# Reading a nanobody interface on a DUF1257 protein, mutant by mutant

The starting design is a 118-residue nanobody (VHH) that sits against a strand and a neighbouring helix of its target, a DUF1257 domain-containing protein from Myxococcota.

Target sequence: MSHFTKCDLKMTNLTAIKRALDDLGYAYTEGTQEQGAQVRGWRGQTLEGAFSVDMGQYDIGVIPGEHGTYDITADWWGVETTKGVTEQEFKDRLSQRYAYHNVLQACEEKGYTLEEEVNEEDGSIQLVVRKWVSE

Starting nanobody: EVQLVESGGGVVQPGGSLRLSCAASGFVSDDDTSAWYRQAAGIERELIASIFSSGVRAYVDSVKGRFTISRDNSENTMYLQMNSLRAEDTGLYYCARLDPLTQDPLYWGQGTLVTVSS

In silico complex, binder last:
Amino acid sequence: MSHFTKCDLKMTNLTAIKRALDDLGYAYTEGTQEQGAQVRGWRGQTLEGAFSVDMGQYDIGVIPGEHGTYDITADWWGVETTKGVTEQEFKDRLSQRYAYHNVLQACEEKGYTLEEEVNEEDGSIQLVVRKWVSE
Amino acid sequence: EVQLVESGGGVVQPGGSLRLSCAASGFVSDDDTSAWYRQAAGIERELIASIFSSGVRAYVDSVKGRFTISRDNSENTMYLQMNSLRAEDTGLYYCARLDPLTQDPLYWGQGTLVTVSS
Repeated sequence: MSHFTKCDLKMTNLTAIKRALDDLGYAYTEGTQEQGAQVRGWRGQTLEGAFSVDMGQYDIGVIPGEHGTYDITADWWGVETTKGVTEQEFKDRLSQRYAYHNVLQACEEKGYTLEEEVNEEDGSIQLVVRKWVSE
Repeated sequence: EVQLVESGGGVVQPGGSLRLSCAASGFVSDDDTSAWYRQAAGIERELIASIFSSGVRAYVDSVKGRFTISRDNSENTMYLQMNSLRAEDTGLYYCARLDPLTQDPLYWGQGTLVTVSS
């Protein structure tokens, strides 16, 4: 089960993940240096993650993976049956918001400011940016 | 060694359209950001459009609504559709592939000239 939550999203920016979760309206708990966030699964099983997204009886975990990436792991049967959110729906929504925040942060670091954004029907995102140049 | 080859530049009247293409040879990663830059006379080369590996597109305000960046990863090719061209769009257009972490240019094309004049 957890093997099919693969990290094909290649998420590396923890700040963008948090902002994406905020956009989607999910509550989450961050881990501390001493103890990771507890991620509740089936039959009271738990694991530790960087974040634990509260889905009621079950949690969705944001878990450190290889090479600075983060994995999305959950008891998806539990989440789907109690909240009606599928693994694919969650990953699609999260990846869209993550991509937005990750790109916006990159643009800001390069000296661009956001002027406008357009969210297309197919889930694609357009940004209109401006580089302030006062010379 | 990676080479980027632009095509599609030319002379066009104001209000006209051009479609630029940029094909990569050699190994390139789908994770790279694909970008178009423009250099007009007396102006530094400027980024005008990007498409990130996530599919997010970013444009500078001067080309908003007129230019569309796209790419075809199966062909290692990026495109710039330029509509409603203006004299101010005249310049040398470069494609580039950027590092997905730093957004610094990794590879540049040779440039293709676009001239907008009546």

All structures and outcomes here are computed predictions, and real binding may differ. Numbering runs sequentially along each chain, not by an antibody scheme.

The backbones of binder Arg57, Tyr59 and Asp61 hydrogen-bond to the target strand at Ile125, Leu127 and Val129. In CDR2, Phe52 rests on target Val103, while Val56 fits between helix and strand, and framework Leu47 meets target Tyr112. Salt bridges join binder Asp31, Lys64 and Asp104 to target Lys10, Glu116 and Lys110, respectively.

Each mutant is built on and compared with the template, meaning the best design so far.

## 1. D104I

Against the template, D104I is predicted to be far worse. Asp104 in CDR3 pairs with Lys110 on the target helix, and isoleucine has no charge to offer that lysine. The mutant cannot be placed reliably on the target, so the missing salt bridge is a likely cause, though only an inferred one.

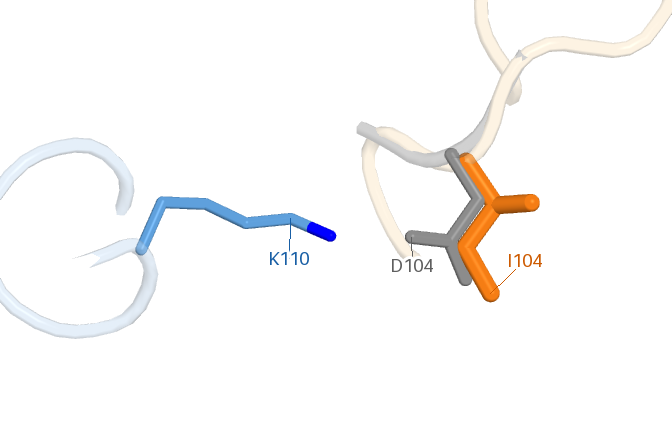
D104I laid onto the earlier pose near target Lys110, with the old side chain gray, the new one orange and target residues blue. Here and below, any dashes link polar atoms that lie close in one sampled model; the text goes by what most predictions agree on, which may be fewer bonds.

## 2. R57V, A58Y and D104E

With R57V, A58Y and D104E, the modelled association seems to deteriorate sharply. In the template, binder Arg57 pairs with the target strand, Ala58 grazes target Leu127, and Asp104 bridges to target Lys110. No dependable pose emerges for the mutant. Tyrosine might crowd the strand, or the longer glutamate might misplace its charge, but the effects cannot be separated.

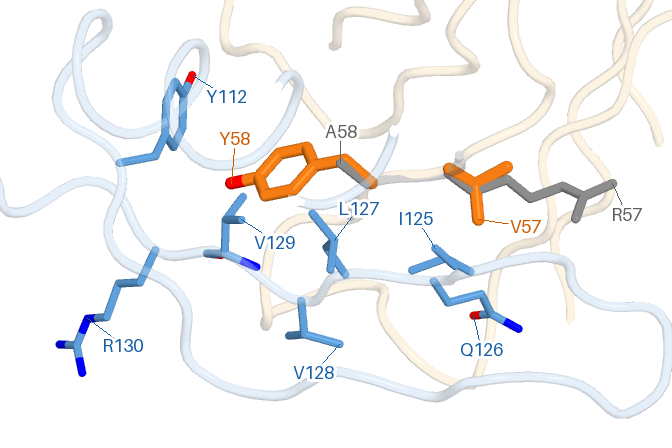
R57V and A58Y laid onto the earlier pose, with target Tyr112 and Ile125 through Arg130.

## 3. F52L

Predicted engagement of the target wanes greatly with F52L. The ring of binder Phe52 lies against target Val103, and with leucine there the complex has no trustworthy arrangement. Evidently, keeping this position hydrophobic is not enough in this template.

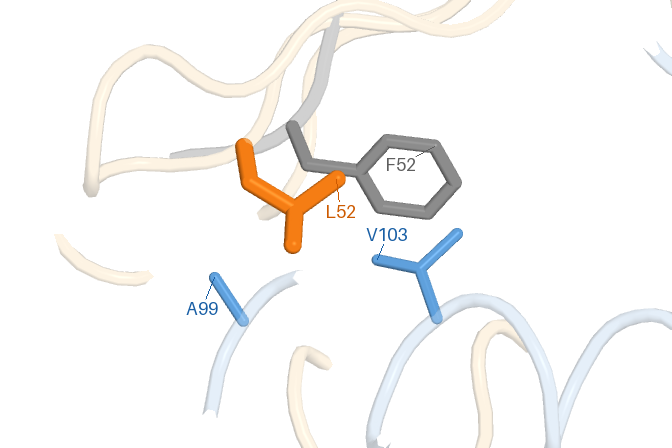
F52L beside target Ala99 and Val103.

## 4. F52M

The model suggests that F52M leaves affinity lower than before. A flexible methionine replaces the ring that meets target Val103, and the binder's placement is again uncertain. The penalty is smaller than with leucine, for reasons the contacts do not reveal. The starting design remains the template.

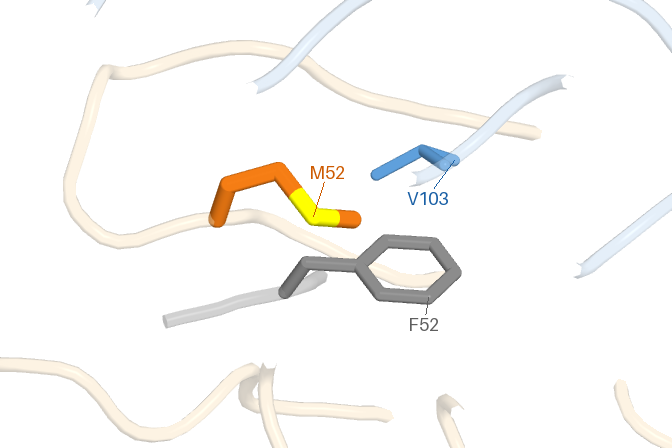
F52M beside target Val103.

## 5. L101D

Should the binder carry L101D, its affinity is expected to rise. Leu101 in CDR3 has no consistent partner, whereas aspartate just reaches Thr12 in a target loop. Nearby, binder Gln103 comes to rest against target Lys110. A small polar side chain may suit these surroundings better and help CDR3 settle. L101D joins the template.

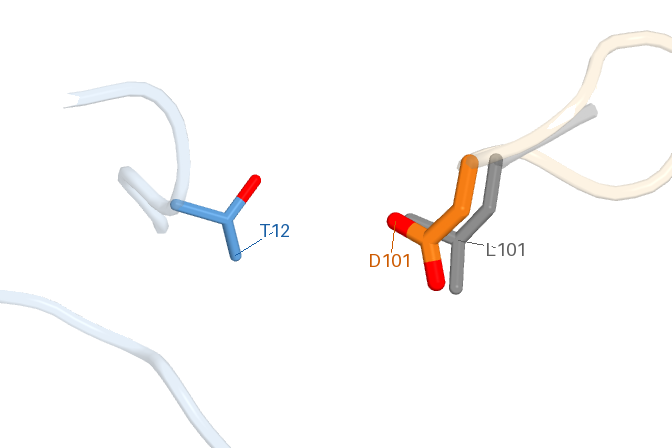
L101D near target Thr12.

## 6. G55N, R57Q and A58L

The combination of G55N, R57Q and A58L is computed to be better than the template. Binder Gly55 only brushes target Ile125, but Asn55 bonds to it backbone to backbone and leans on target Ser124. Binder Gln57 keeps the strand pairing and adds a hydrogen bond to target Gln126. Binder Leu58 covers target Leu127 and Val129, a nonpolar surface that alanine scarcely reaches.

Elsewhere, binder Ser54 gains contact with target Ser95 and Gln96, and binder Asp61 with target Arg130. In exchange, binder Val56 leaves target Ala99 and Val103, and binder Gln103 leaves target Lys110. A fuller fit along the strand plausibly outweighs those losses, though no single substitution can claim the credit. All three are carried forward.

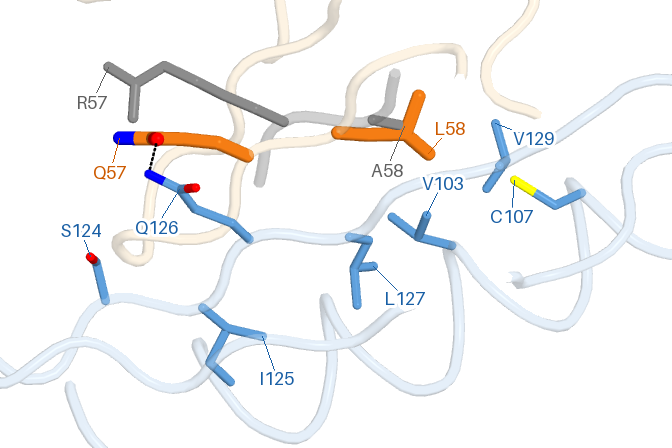
R57Q and A58L with target Val103, Cys107, Ser124 through Leu127, and Val129.

## 7. S29T

With S29T, the predicted association seems to hold. Neither serine nor threonine at this CDR1 position makes lasting contact with the target, which fits an added methyl group mattering little. Binder Leu58 slips off target Leu127 at no evident cost. The template keeps Ser29.

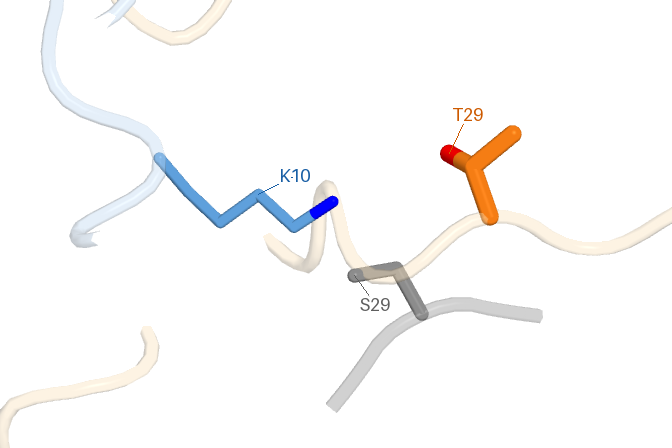
S29T with target Lys10.

## 8. D31N

Modelled engagement persists essentially unchanged with D31N. Although binder Asp31 pairs with target Lys10 in the starting design, it has no stable partner in the current template, so removing its charge probably sacrifices little. Asparagine only skims target Leu9 and Lys10, and it is not adopted.

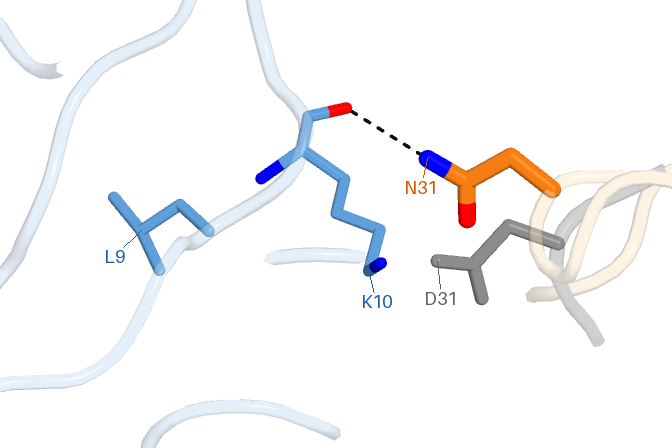
D31N near target Leu9 and Lys10.

## 9. D31E

The model puts affinity with D31E about where it was. Glutamate keeps the charge and extends the reach of the unengaged Asp31, yet makes only glancing contact with target Lys10. Binder Leu58 also loses touch with target Leu127. Extra length buys no salt bridge, and Asp31 stays.

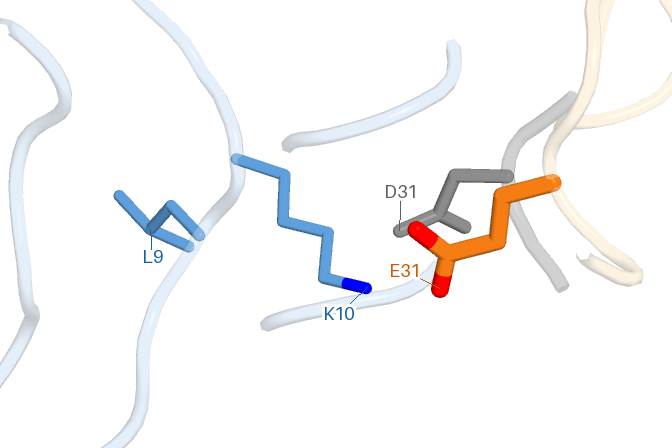
D31E near target Leu9 and Lys10.

## 10. F52T

If the binder carries F52T, its predicted affinity rises. Where phenylalanine lies on target Val103, threonine sits against target Ala99, a helical turn away. Binder Val56 now meets target Ala99 and Tyr100, and the salt bridge from binder Asp31 to target Lys10 returns, although binder Leu58 gives up target Leu127.

A short, branched side chain may let CDR2 seat better against the helix. That does not mean any smaller residue will do, since leucine and methionine both fare poorly. They are tested in the starting design, however, so the difference could reflect side-chain shape, the intervening substitutions or both. F52T enters the template.

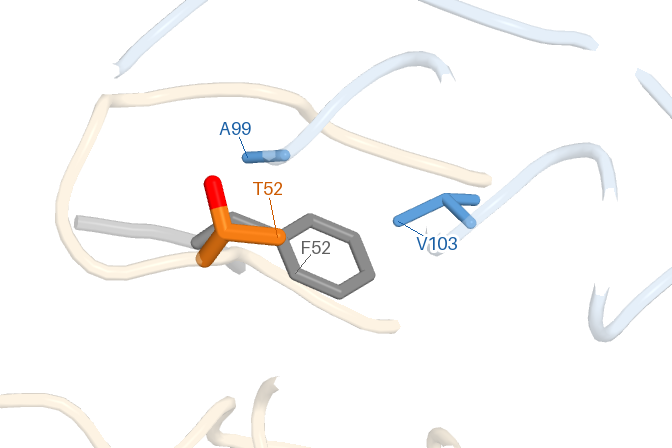
F52T beside target Ala99 and Val103.

## 11. Q103S

Q103S and the template come out roughly equivalent in the prediction. Binder Gln103 now lies across target Val103 and Ala106, while the shorter serine has only faint contact with target Ala106 and Lys110. The glutamine's packing therefore appears dispensable, but with nothing gained, the template is unchanged.

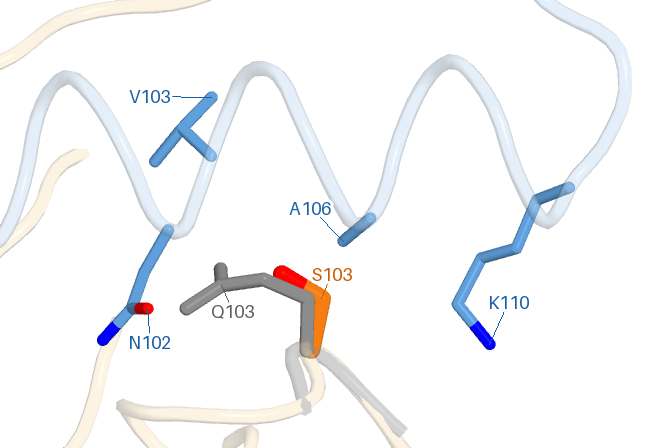
Q103S with target Asn102, Val103, Ala106 and Lys110.

## 12. D101M, T102L and Q103S

With D101M, T102L and Q103S, the computed association seems to weaken. In the current template, binder Asp101 hydrogen-bonds to target Thr12, Tyr98 and Asn102, and methionine trades that network for nonpolar contact with target Val103. Binder Leu102 rests on target Ala106 but lacks the backbone hydrogen bond that Thr102 makes to target Lys110. Binder Ser103 finds no regular partner.

Binder Asp31 also loses its bridge to target Lys10, and binder Val56 parts from target Leu127. Because Q103S alone is tolerated, suspicion falls on the other two substitutions, which replace polar anchoring with hydrophobic contact. None is kept.

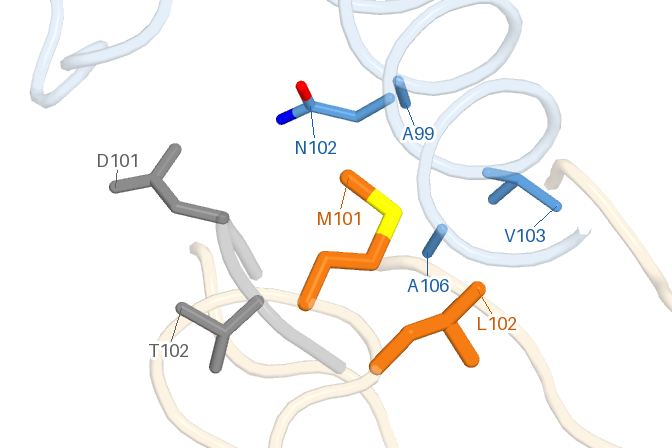
D101M and T102L with target Ala99, Asn102, Val103 and Ala106, the old binder laid onto the new pose.

## 13. S54Y, Q57R and Q103Y

Predicted engagement wanes in the S54Y, Q57R and Q103Y mutant. Binder Tyr54 retains serine's contacts with target Gln96 and spreads onto Ser95 and Ala99. Binder Tyr103 adds target Lys110 to the glutamine's contacts. Binder Arg57 preserves the strand pairing but exchanges target Gln126 for a hydrogen bond to Ser124. Binder Tyr59 and Lys64 gain packing against target Gln126 and Glu116, respectively.

These contacts do not readily explain the decline. The lost hydrogen bond to target Gln126 or the bulk of the tyrosines may contribute. The template stands.

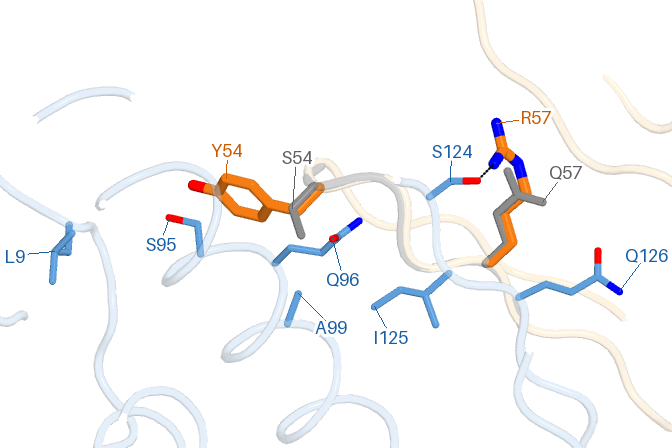
Q57R and S54Y with target Ser95, Gln96, Ala99 and Ser124 through Gln126.

## 14. Y59A

According to the model, Y59A leaves affinity much as it was. Binder Tyr59 holds target Leu127 and Val129 through main-chain hydrogen bonds, which alanine also makes, and binder Lys64 gains packing against target Glu116. The ring seems to add little, as can happen when the backbone does the work. The template retains Tyr59.

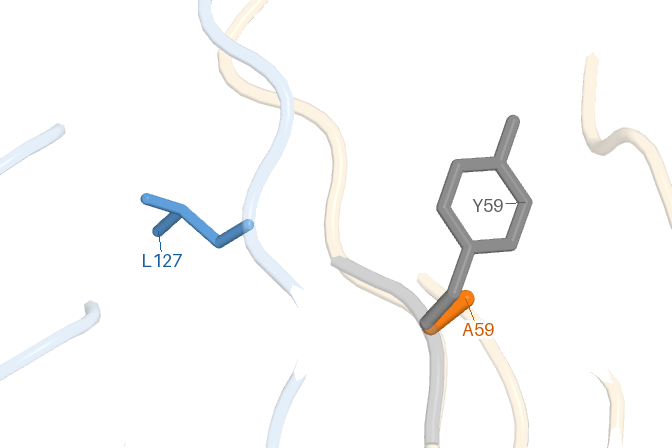
Y59A beside target Leu127.

## 15. L58I, Y59D and D101K

Should the binder carry L58I, Y59D and D101K, its affinity is expected to fall. Binder Ile58 keeps leucine's contact with target Val129 and adds Val103 and Leu127. Binder Asp59 maintains the backbone pairing, and Lys64 again settles against target Glu116.

Binder Lys101, however, replaces the aspartate's network with just a backbone hydrogen bond to target Asn102. A lysine side chain cannot accept hydrogen bonds as a carboxylate does, so it is a reasonable suspect, though it is not tested alone. The mutant is set aside.

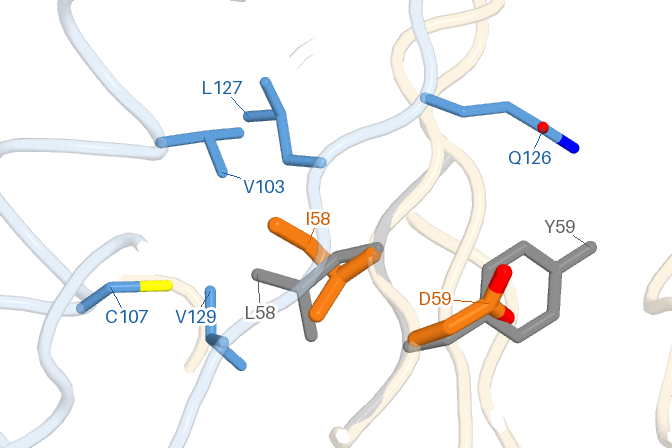
L58I and Y59D with target Val103, Cys107, Gln126, Leu127 and Val129.

## 16. P100Q

Compared with the template, P100Q is predicted to be about equivalent. Pro100 in CDR3 lightly touches target Asn102. Glutamine bonds to that residue through its own backbone and also hydrogen-bonds to the backbone of target Lys10. Meanwhile, binder Asp31 loses its salt bridge to the same lysine, so gains and losses may cancel. Pro100 stays.

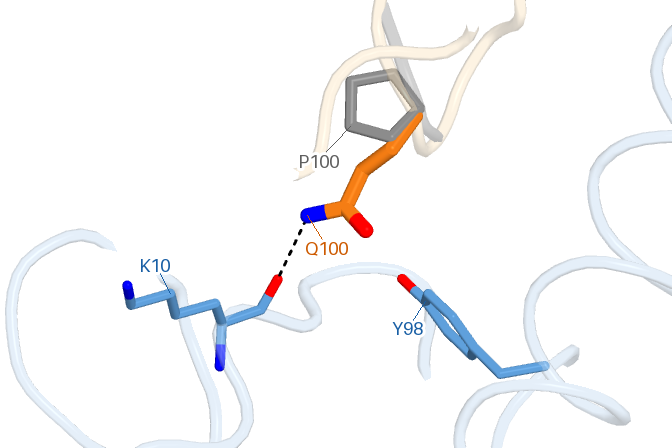
P100Q near target Lys10 and Tyr98.

## 17. Q57S, L58F and D101F

With Q57S, L58F and D101F, the modelled association seems to deteriorate severely. Binder Ser57 keeps the strand pairing and adds a bond to the backbone of target Ile125, but lets go of target Gln126, which binder Tyr59 now touches. Binder Phe58 extends beyond target Val129 to Cys107 and Tyr112, while binder Asp61 loses its packing against target Arg130.

Binder Phe101 merely rests on target Thr12, without the aspartate's hydrogen bonds. Lost polar contacts and added bulk could both be responsible, and none of the substitutions is carried forward.

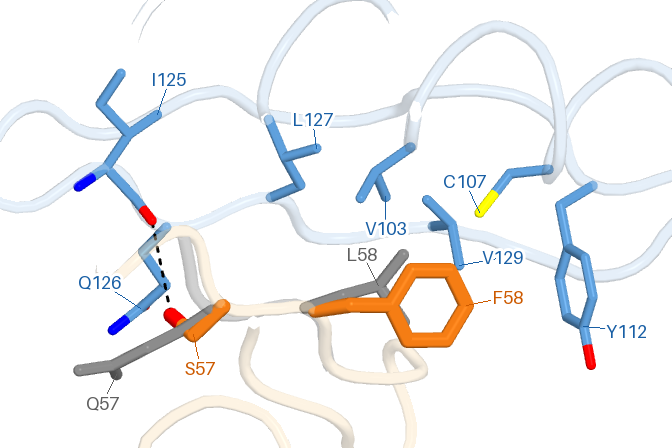
Q57S and L58F with target Val103, Cys107, Tyr112, Ile125 through Leu127, and Val129.

## 18. L58T

Computed engagement holds roughly steady with L58T. Threonine meets target Val129 just as leucine does, suggesting that a modest side chain with some nonpolar surface is enough here. The template keeps Leu58.

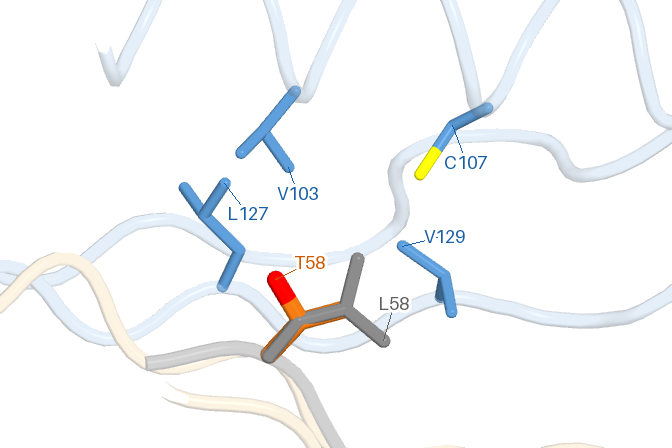
L58T with target Val103, Cys107, Leu127 and Val129.

## The best design and what the target wants

The best design is mutant 10, which carries F52T, G55N, R57Q, A58L and L101D. It is predicted to be far better than the start, and its interface is modelled with confidence.

Final sequence: EVQLVESGGGVVQPGGSLRLSCAASGFVSDDDTSAWYRQAAGIERELIASITSSNVQLYVDSVKGRFTISRDNSENTMYLQMNSLRAEDTGLYYCARLDPDTQDPLYWGQGTLVTVSS

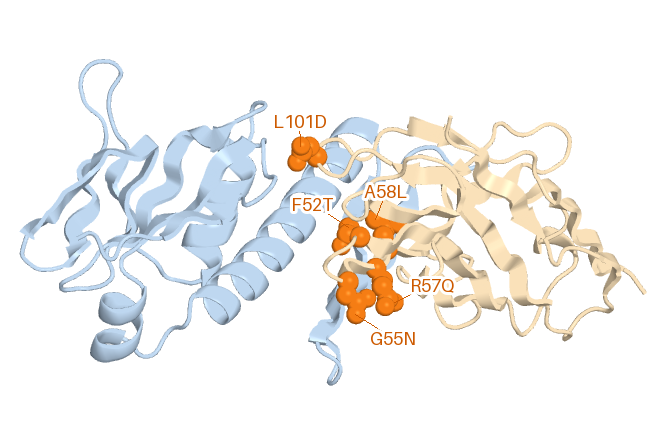
The whole final complex, with the target pale blue, the binder pale orange and the side chains that differ from the start as orange spheres.

The predictions favor a binder that pairs with the target strand from Ile125 to Val129, using the backbones of positions 55, 57, 59 and 61. Binder Asn55, Gln57 and Leu58 are favored as a set, putting polar side chains by target Ser124 and Gln126 and a nonpolar one on Val129. Threonine at 58 or alanine at 59 is tolerated. Against the target helix, this setting favors a compact threonine at binder position 52, with hydrophobic Val56 between helix and strand.

In CDR3, the predictions favor short acidic side chains: Asp101 for hydrogen bonds to target Thr12, Tyr98 and Asn102, and Asp104 for target Lys110. Framework Asp61 and Lys64 add salt bridges to target Arg130 and Glu116, although neither is varied and Asp61 also sits near the like charge of target Glu115. Binder positions 29, 31, 100 and 103 accept the single polar substitutions tried.

The predictions argue against isoleucine at binder position 104 and, at least in the starting design, leucine or methionine at 52. They also disfavor every combination that makes Asp101 hydrophobic or basic, or that adds aromatic bulk at 54 or 58, though the blame within those groups is unresolved. In these models, extra packing is a poor trade for well-placed polar contacts.